Nanobody substitutions against a DUF3052 domain-containing protein

The target is a DUF3052 domain-containing protein from Actinomycetota.

Target sequence: MLLVNAPQSLPLDGDACDDGRPEPYDVILLFCPDAAALREGFAAARERLARDGGLWVCWPKRSSGVATDLSENPVRDHGLAQGLVDNKVCAVDETWSGLRFVYRLRDR

Starting nanobody sequence: QVKLEESGGGLVQAGRSLRLSCAASEHISNYFGMGWFRQAPGKERESVAVIFNIESLTSYADSVKGRFTISRDNAKKTLYLQMNSLKPEDTAVYYCAAAGLGRRYPYSWGQGTQVTVSS

The two are predicted to dock like this:
């Protein structure tokens, strides 16, 4: 699992860190505080994703109190435009929502 | 801040099993990840096993792969570590940890439970 632009370092597992691991990754979490971060980070994260893997785009929940121009629909629209398809939405934790993107079966 | 309390440690013979439990004061589904860490005397604390909220992914230290299993029960607010085929080098204080990405659930540690494996 790869974390990109995570809001803080977690001592839970060094394997969750950026850059030191063999590609491709089966699970990527891309943390996007706003639409600019999403536009800047999505393509690079997609290129590092295994063809049978999941790219989670994470954005702040409305209840977090963090100002953002992201919600589920803008995130979905971006991922679809970038050639992936979404298949799951859930909370990442108390503060972050996540939408899972995968390669279409024909692209795997 | 979440309160974590470990239990299930003790003295056991090599080759035997133990199951550690970690009781949380809050719903564990609210954490980004939870894990077990250990610290032997004179050594740095090291990661043993981690379970993430996303996809219930798990990661294990190479030294415990195939012997230890991390799991959780959200209804009971409890994290588990099943430790099989214990070795003397597994002797350590075992800590439960929880990590969130928001301010409400900062990184938290339990007090630890001693595991001693005799030959």
């Amino acid at each position: 699992m790869l974390l990109v632009n995570a809001p803080q370092s977690l001592p839970l597992d060094g394997d969750a860190c950026d850059d030191g691991r063999p590609e491709p990754y089966d699970v990527i979490l891309l943390f996007c505080p706003d639409a600019a971060a999403l536009r800047e980070g999505f393509a690079a994260a997609r290129e590092r994703l295994a063809r049978d893997g999941g790219l989670w785009v994470c954005w702040p929940k409305r209840s977090s109190g963090v100002a953002t121009d992201l919600s589920e629909n803008p995130v979905r629209d971006h991922g679809l435009a970038q050639g992936l398809v979404d298949n799951k939405v859930c909370a990442v934790d108390e503060t972050w929502s996540g939408l899972r993107f995968v390669y279409r079966l024909r692209d795997r | 801040q979440v309160k974590l309390e470990e239990s299930g440690g003790g003295l056991v013979q090599a080759g035997r099993s133990l199951r550690l439990s970690c009781a949380a004061s809050e719903h564990i589904s609210n954490y980004f990840g939870m894990g077990w860490f250990r610290q032997a005397p004179g050594k740095e604390r090291e990661s043993v096993a981690v379970i993430f909220n996303i996809e219930s992914l798990t990661s294990y230290a190479d030294s415990v792969k195939g012997r230890f299993t991390i799991s959780r029960d959200n209804a009971k607010k409890t994290l588990y570590l099943q430790m099989n085929s214990l070795k003397p080098e597994d002797t350590a204080v075992y800590y439960c940890a929880a990590a969130g990405l928001g301010r409400r659930y900062p990184y938290s540690w339990g007090q630890g439970t001693q595991v001693t494996v005799s030959s």

All structures and binding effects described here come from computation, not experiment.

The starting nanobody is the first template, meaning the best design so far. Ser59→Met changes a CDR2 residue that grazes target Asp13 and Asp15. Claim: candidate and template are predicted to bind about equally. True or false?

Result: True, and the template stays. Met59 rests against target Asp15, a contact that apparently adds little.

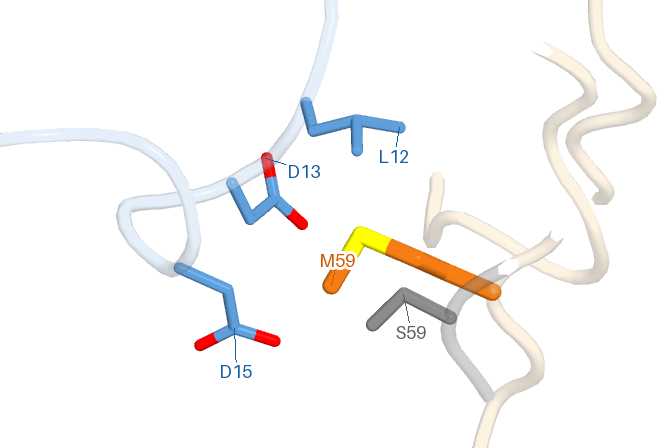
Ser59→Met near target Leu12, Asp13 and Asp15, with the old side chain gray, the new one orange and target residues blue. Each close-up shows one of several predicted models, with close polar atoms joined by dashes; a bond that most other predictions lack is treated as absent in the text.

In Val50→Gly + Ile54→Gln + Tyr105→Leu, the valine lies against target Leu12, the isoleucine meets target Leu29, Trp56 and Val92, and the tyrosine has no lasting contact. Does this give the target a stronger predicted partner?

Result: No, a far weaker one, with no reliable bound structure. Removing one hydrophobic contact and making another polar probably undermines CDR2.

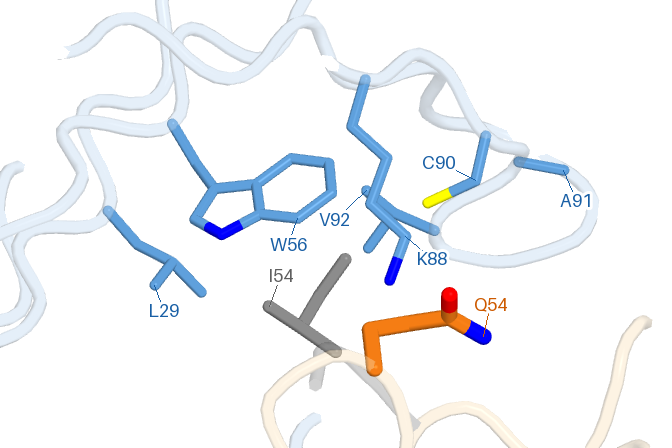
Ile54→Gln among target Leu29, Trp56, Cys90 and Val92.

Consider Asn30→Arg + Phe32→Trp + Gly33→Ile + Leu101→Ile. In CDR1, Asn30 shares a backbone hydrogen bond with target Glu94, Phe32 touches target Leu3, Leu10, Leu29 and Val92, and Gly33 grazes target Leu12. In CDR3, Leu101 meets target Pro7, Leu10, Phe31, Asp93 and Trp96. Would you expect these substitutions to help engagement?

Result: Yes, they are predicted to help, and the candidate becomes the template. The binder shifts, setting Trp32 against target Pro7, Ser9, Phe31, Val92 and Asp93. Ile33 takes over target Leu10 from position 101, where isoleucine adds a backbone hydrogen bond to target Thr95. Arg30 touches target Glu94 without the former bond. Fuller hydrophobic packing may explain the gain, though no substitution can be credited alone.

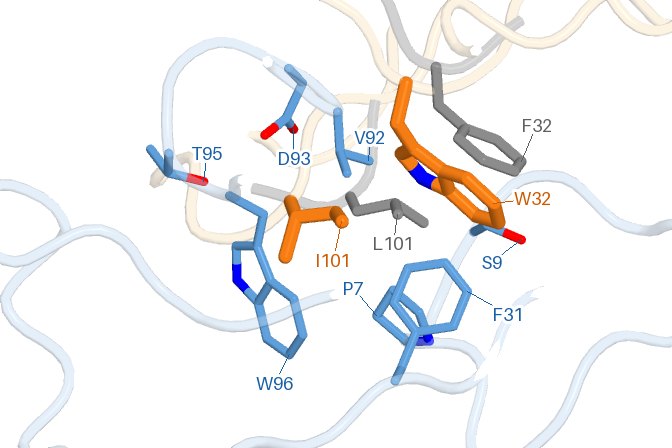
Leu101→Ile and Phe32→Trp near target Pro7, Phe31, Val92, Asp93 and Trp96.

Arg30→Gln + Gly35→Arg + Val50→Ala + Ile101→Tyr alters, respectively, a contact with target Glu94, faint ones with target Leu10 and Leu12, and packing among target Pro7, Phe31, Asp93 and Trp96. What verdict would you give it?

Result: Strongly unfavourable; predicted binding falls and no dependable complex emerges. Tyrosine may be too large for its site, or arginine may bring charge too near target Leu10.

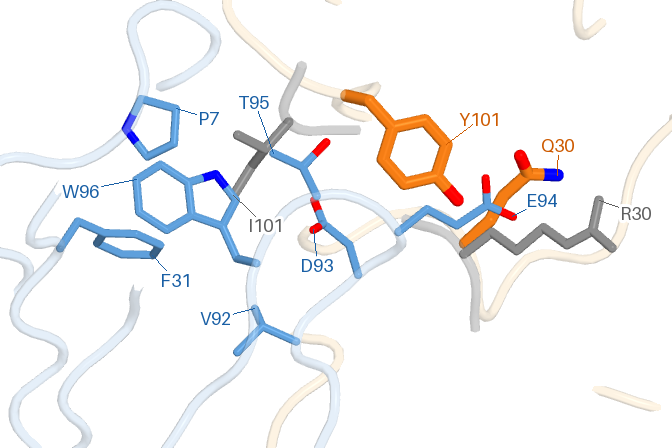
Ile101→Tyr and Arg30→Gln near target Pro7, Phe31, Glu94 and Trp96.

Binder Tyr31 skims target Val92 and Asp93, Glu55 touches target Trp56 and pairs with target Lys88, and Ile101 lies against target Phe31 and Trp96. True or false: Tyr31→Leu + Glu55→Trp + Ile101→Tyr would favour modelled binding?

Result: False; it is predicted to disfavour binding heavily, leaving the placement uncertain. A lost salt bridge and crowding at binder position 101 are both plausible causes.

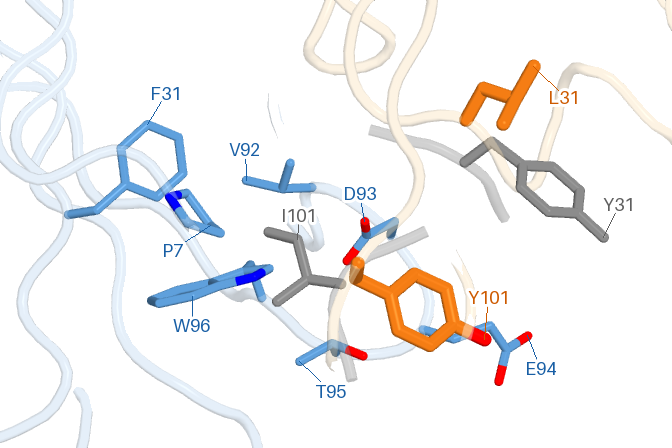
Ile101→Tyr and Tyr31→Leu near target Phe31, Val92, Asp93 and Trp96.

In Arg30→Lys + Ile54→Val + Ala97→Leu, the arginine touches target Glu94, the isoleucine target Leu29, Trp56, Cys90 and Val92, and the alanine target Leu10. Claim: predicted binding stays about the same. True or false?

Result: False; it is far worse, with no convincing arrangement. Although each residue keeps its chemical class, valine may underfill one site while leucine overfills another.

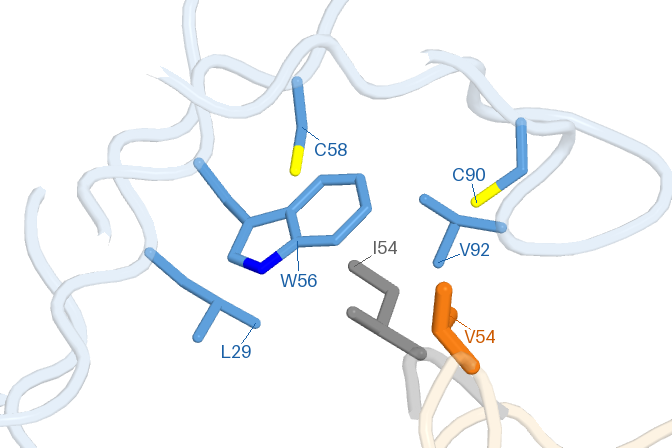
Ile54→Val among target Leu29, Trp56, Cys90 and Val92.

Binder Ser29 grazes target Asp93, Arg30 meets target Glu94, Phe52 covers target Met1 and Leu3, and Gly102 has no stable partner. Is Ser29→Asp + Arg30→Glu + Phe52→Trp + Gly102→Pro expected to make a stronger binder?

Result: No, a much weaker one in the prediction, which cannot place it reliably. The new acidic side chains may repel target Asp93 and Glu94, and proline could distort CDR3.

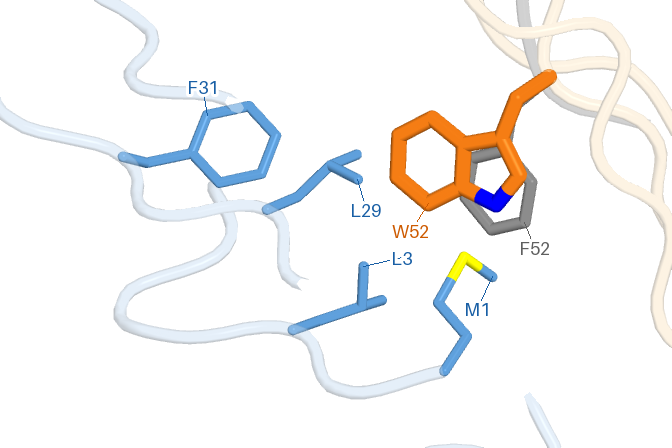
Phe52→Trp, overlaid on the template's pose, near target Met1, Leu3, Leu29 and Phe31.

Tyr31→Trp + Leu57→Pro + Arg103→Gly affects, in order, a light touch on target Val92 and Asp93, packing against target Met1 and Val27, and a salt bridge to target Glu94. Would you expect it to help the binder engage?

Result: No, it is expected to hinder engagement greatly. Trp31 finds no steady partner, Pro57 keeps only target Met1, and the salt bridge disappears. Binder Trp32 and Asn53 also lose contacts, suggesting that the disturbance spreads.

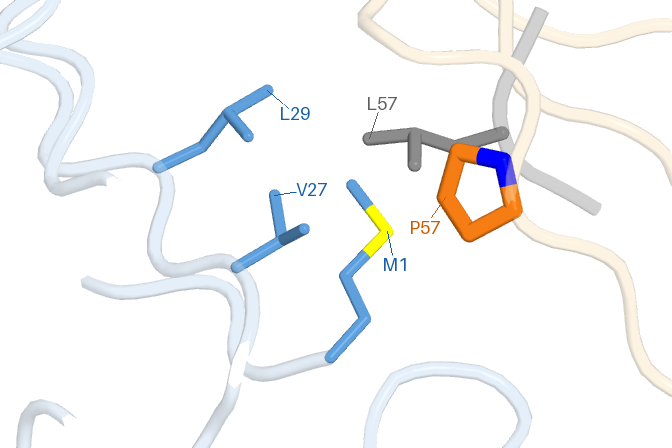
Leu57→Pro beside target Met1, Val27 and Leu29.

Arg30→Asn restores the starting residue where arginine leans on target Glu94. What is your verdict?

Result: Favourable; predicted binding goes up, and this becomes the template. Asn30 still touches target Glu94 and regains the hydrogen bond between their backbones. Asparagine probably suits the loop shape that this bond needs, which seems to matter more than an opposing charge.

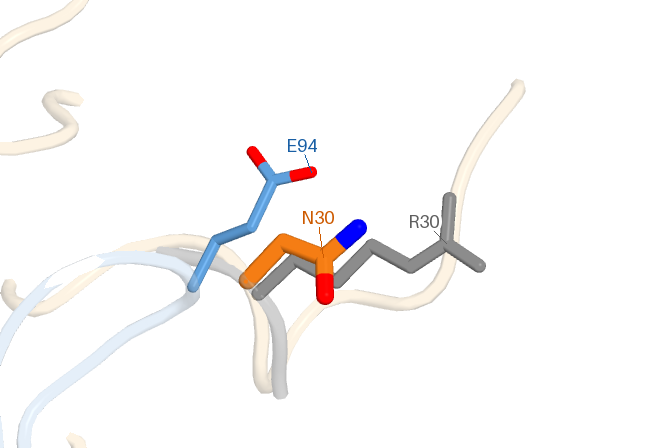
Arg30→Asn beside target Glu94.

Tyr107→Ser replaces a CDR3 ring lying against target Ser9 and Leu10. True or false: this would favour predicted binding?

Result: False; predicted binding drops sharply, and no trustworthy complex forms. In this template, the ring appears to help hold the target's N-terminal loop.

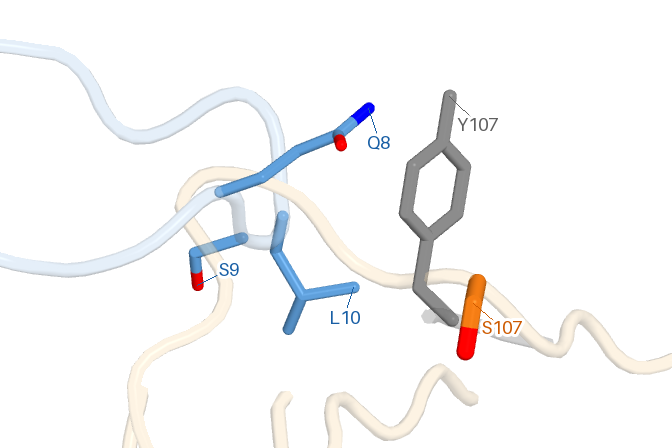
Tyr107→Ser, overlaid on the template's pose, near target Gln8, Ser9 and Leu10.

Ile33→Ser + Asn53→Arg + Ala97→Leu + Tyr107→Leu replaces an asparagine that hydrogen-bonds to the backbone of target Ala91 and Val92, while the other replaced residues all touch target Leu10. Claim: modelled binding is about unchanged. True or false?

Result: False; it is far worse. Ser33 only brushes target Leu10 and Leu107 leaves it, though Leu97 stays in contact. Arg53 bonds to the backbone of target Asp93 instead, and binder Arg103 loses its salt bridge. Looser packing and rearranged hydrogen bonds probably both contribute.

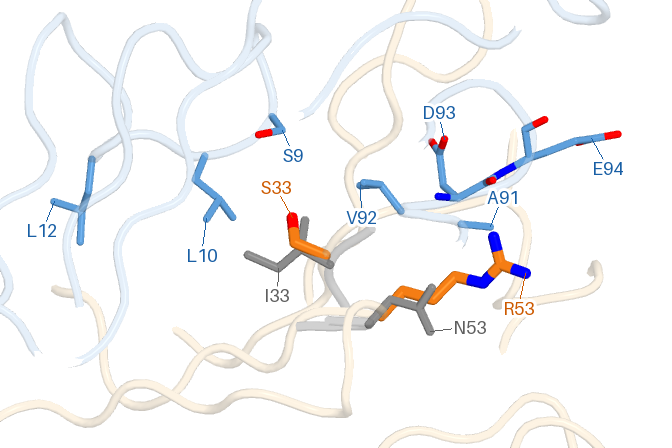
Asn53→Arg and Ile33→Ser near target Leu10, Ala91, Val92 and Asp93.

Binder Glu55 now hydrogen-bonds to target Trp56 and pairs with target Arg100. Ala97 and Tyr107 touch target Leu10, and Pro106 skims target Gln8. Does Glu55→Ile + Ala97→Tyr + Pro106→Tyr + Tyr107→Met give a stronger predicted partner?

Result: No, a far weaker one, without a settled position. Isoleucine cannot make glutamate's polar interactions, and tyrosine may not fit in alanine's place.

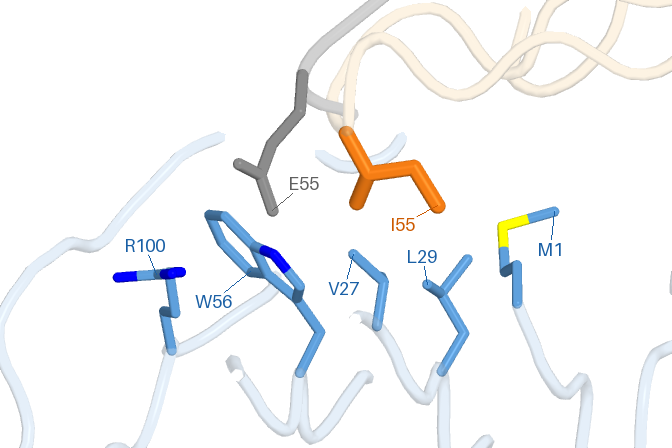
Glu55→Ile, overlaid on the template's pose, near target Val27, Trp56 and Arg100.

Tyr31→His + Ile101→Phe + Pro106→Leu changes the isoleucine nestled among target Pro7, Phe31, Asp93 and Trp96. The tyrosine only grazes target Val92 and Asp93, and the proline target Gln8. Should this help engagement?

Result: No, computed binding is much poorer. His31 remains peripheral and Leu106 loses touch. Phe101 reaches target Leu10 but gives up target Trp96, so the ring may fit this site poorly. Target Glu94 also loses its salt bridge and lies near binder Glu26, a likely repulsion.

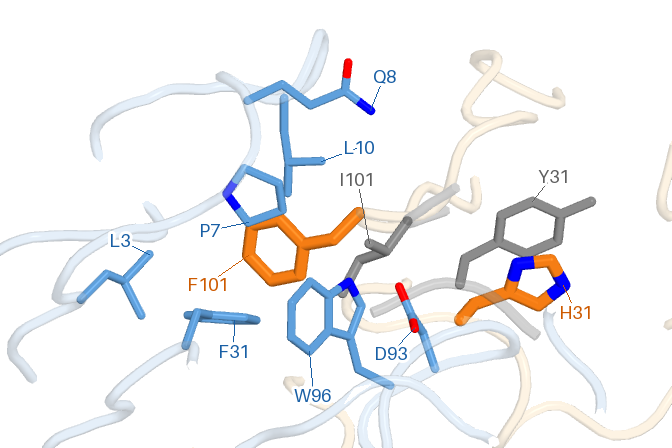
Ile101→Phe and Tyr31→His near target Pro7, Leu10, Phe31, Asp93 and Trp96.

Binder Phe52 rests on target Met1 and Leu3, Gly100 brushes target Asp93, and Gly102 makes no lasting contact. How would you judge Phe52→Val + Gly100→Arg + Gly102→Tyr?

Result: Unfavourable; predicted binding falls steeply. The binder docks differently, with Val52 on target Leu2, its new Arg100 paired with target Glu94, and Tyr102 unengaged. The new salt bridge apparently cannot offset losing the aromatic ring or the flexible glycines.

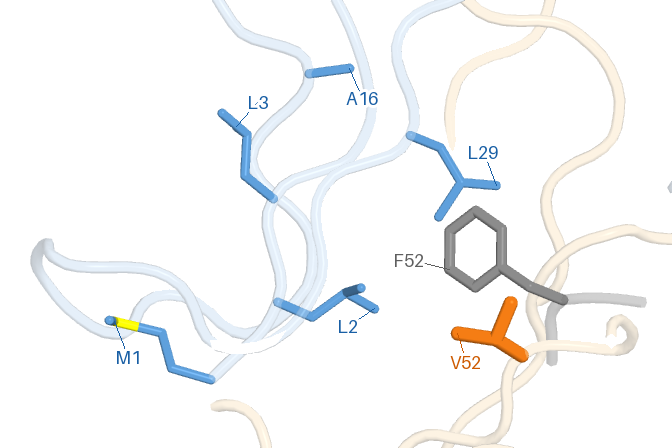
Phe52→Val near target Met1, Leu2 and Leu3.

Binder Ile33 touches target Leu10, Thr58 has no steady partner, and Ser59 now hydrogen-bonds to the backbone of target Asp15 and Ala16. True or false: Ile33→Leu + Thr58→Val + Ser59→Ile would favour predicted binding?

Result: False; it would disfavour it. Leu33 reaches target Leu10 and Leu12, Val58 stays unengaged, and Ile59 merely skims target Met1, Asp13 and Asp15. Losing serine's hydrogen bonds with little packing in their place may outweigh the gains elsewhere.

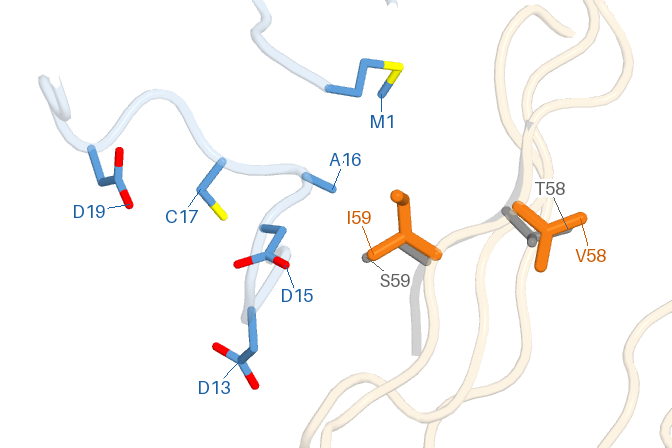
Ser59→Ile and Thr58→Val near target Met1, Asp13, Asp15 and Ala16.

In Met34→Tyr + Glu55→Trp + Ala97→Met + Ala99→Arg, both alanines sit against target Leu10, which the methionine grazes, and the glutamate engages target Trp56 and Arg100. Claim: candidate and template bind about equally in the prediction. True or false?

Result: False; the candidate fares far worse and yields no credible complex. Larger side chains probably crowd target Leu10, and tryptophan cannot keep the salt bridge.

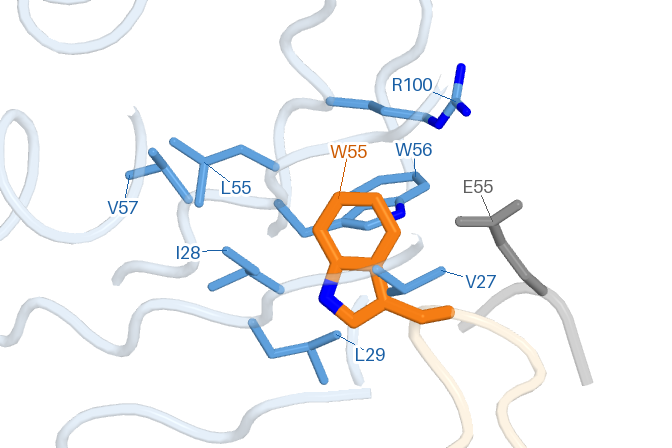
Glu55→Trp, overlaid on the template's pose, near target Val27, Trp56 and Arg100.

Binder Asn30 and Arg103 hold target Glu94 by a backbone hydrogen bond and a salt bridge, while Leu57 meets target Met1 and Val27. Would Asn30→Val + Leu57→Ile + Arg103→Asn offer the target a stronger predicted partner?

Result: No, a weaker one. Ile57 keeps the same neighbours and Val30 still touches target Glu94, but both polar links are gone, as is binder Glu55's hydrogen bond to target Trp56. These losses are the likely cause.

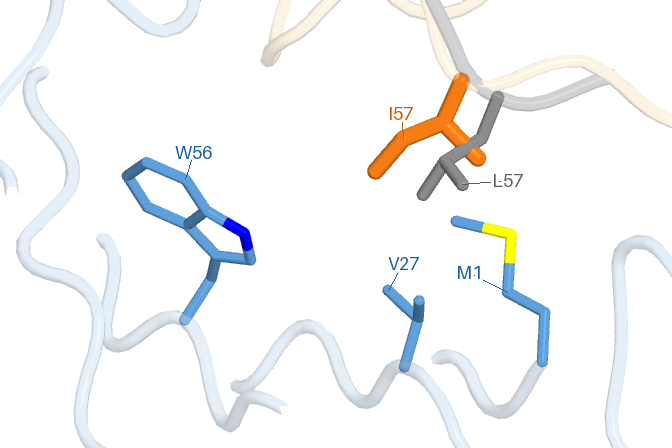
Leu57→Ile beside target Met1, Val27 and Trp56.

In Ser59→Met + Gly102→Ser + Tyr107→Ser, the old serine bonds to the backbone of target Asp15 and Ala16, the glycine is unengaged, and the tyrosine covers target Ser9 and Leu10. Would you expect this to help the binder?

Result: Yes, predicted binding improves, and this becomes the template. Met59 lies along target Met1, Cys17, Asp18 and Asp19, Ser102 meets target Thr95, and Ser107 keeps only faint contact. Binder Trp32 gains a hydrogen bond to target Ser9, and Tyr105 settles against target Glu94 as Arg103's salt bridge goes. Alone, Ser59→Met is neutral in the starting design and Tyr107→Ser is very harmful in the preceding template, so their effects appear to depend on context.

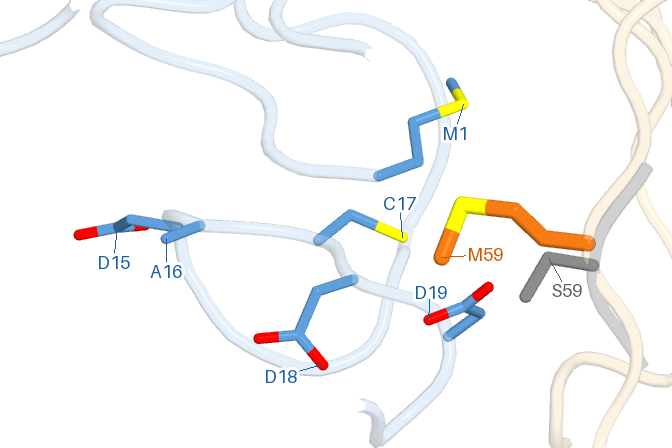
Ser59→Met near target Met1, Cys17, Asp18 and Asp19.

Binder Trp32 contacts target Pro7, Ser9, Phe31, Val92 and Asp93. Ile33 meets target Leu10 and Leu12, Met34 grazes target Leu10, and Tyr105 touches target Glu94 and Thr95. What verdict would you give Trp32→Leu + Ile33→Val + Met34→Leu + Tyr105→Arg?

Result: Unfavourable; modelled binding goes far down. The binder shifts, Leu32 and Leu34 make only glancing contacts, and Val33 keeps just target Leu12. Arg105 forms a salt bridge with target Glu94, apparently too little to repay the lost packing.

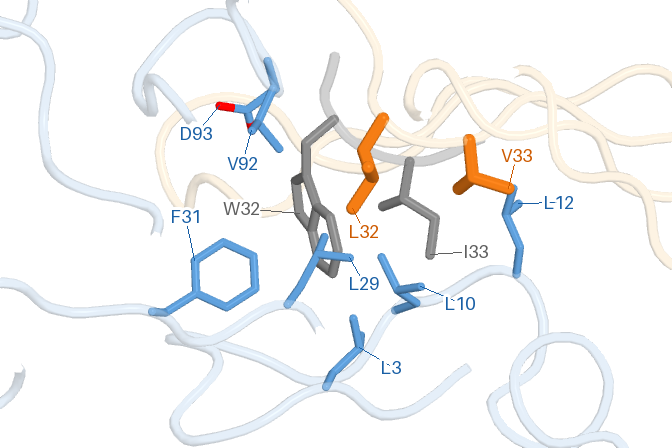
Trp32→Leu and Ile33→Val near target Leu10, Leu12, Phe31 and Val92.

The best design overall carries Phe32→Trp + Gly33→Ile + Ser59→Met + Leu101→Ile + Gly102→Ser + Tyr107→Ser. It is predicted to bind far better than the starting nanobody, with a confidently modelled interface.

Final nanobody sequence: QVKLEESGGGLVQAGRSLRLSCAASEHISNYWIMGWFRQAPGKERESVAVIFNIESLTMYADSVKGRFTISRDNAKKTLYLQMNSLKPEDTAVYYCAAAGISRRYPSSWGQGTQVTVSS

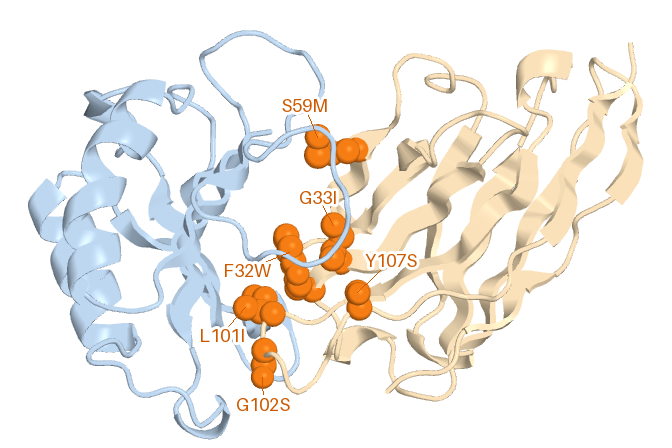
The whole final complex, with the target pale blue, the binder pale orange and side chains that differ from the start as orange spheres.

The predictions favour a binder with a closely fitted hydrophobic centre. Its Trp32 and Ile101 share the patch around target Pro7, Phe31 and Val92, while Ile33, Phe37 and the small Ala97 and Ala99 surround target Leu10. In CDR2, branched Ile54 fits against target Leu29, Trp56, Cys90 and Val92, and aromatic Phe52, aliphatic Leu57 and flexible Met59 gather around target Met1.

They also favour specific polar links: binder Asn30 to the backbone of target Glu94, Asn53 to the backbone of target Ala91 and Val92, and acidic Glu55 to target Trp56 and either Lys88 or Arg100. Serine at binder position 107 is favoured only in the company of Met59 and Ser102.

Candidates fare worse in the predictions when they put an aromatic ring at binder position 101, enlarge Ala97 or Ala99, shrink Trp32, Ile33, Phe52 or Ile54, or make Glu55 hydrophobic, and a new salt bridge to target Glu94 does not rescue those that gain one. These warnings come from combined substitutions, so each marks a likely risk rather than an isolated cause.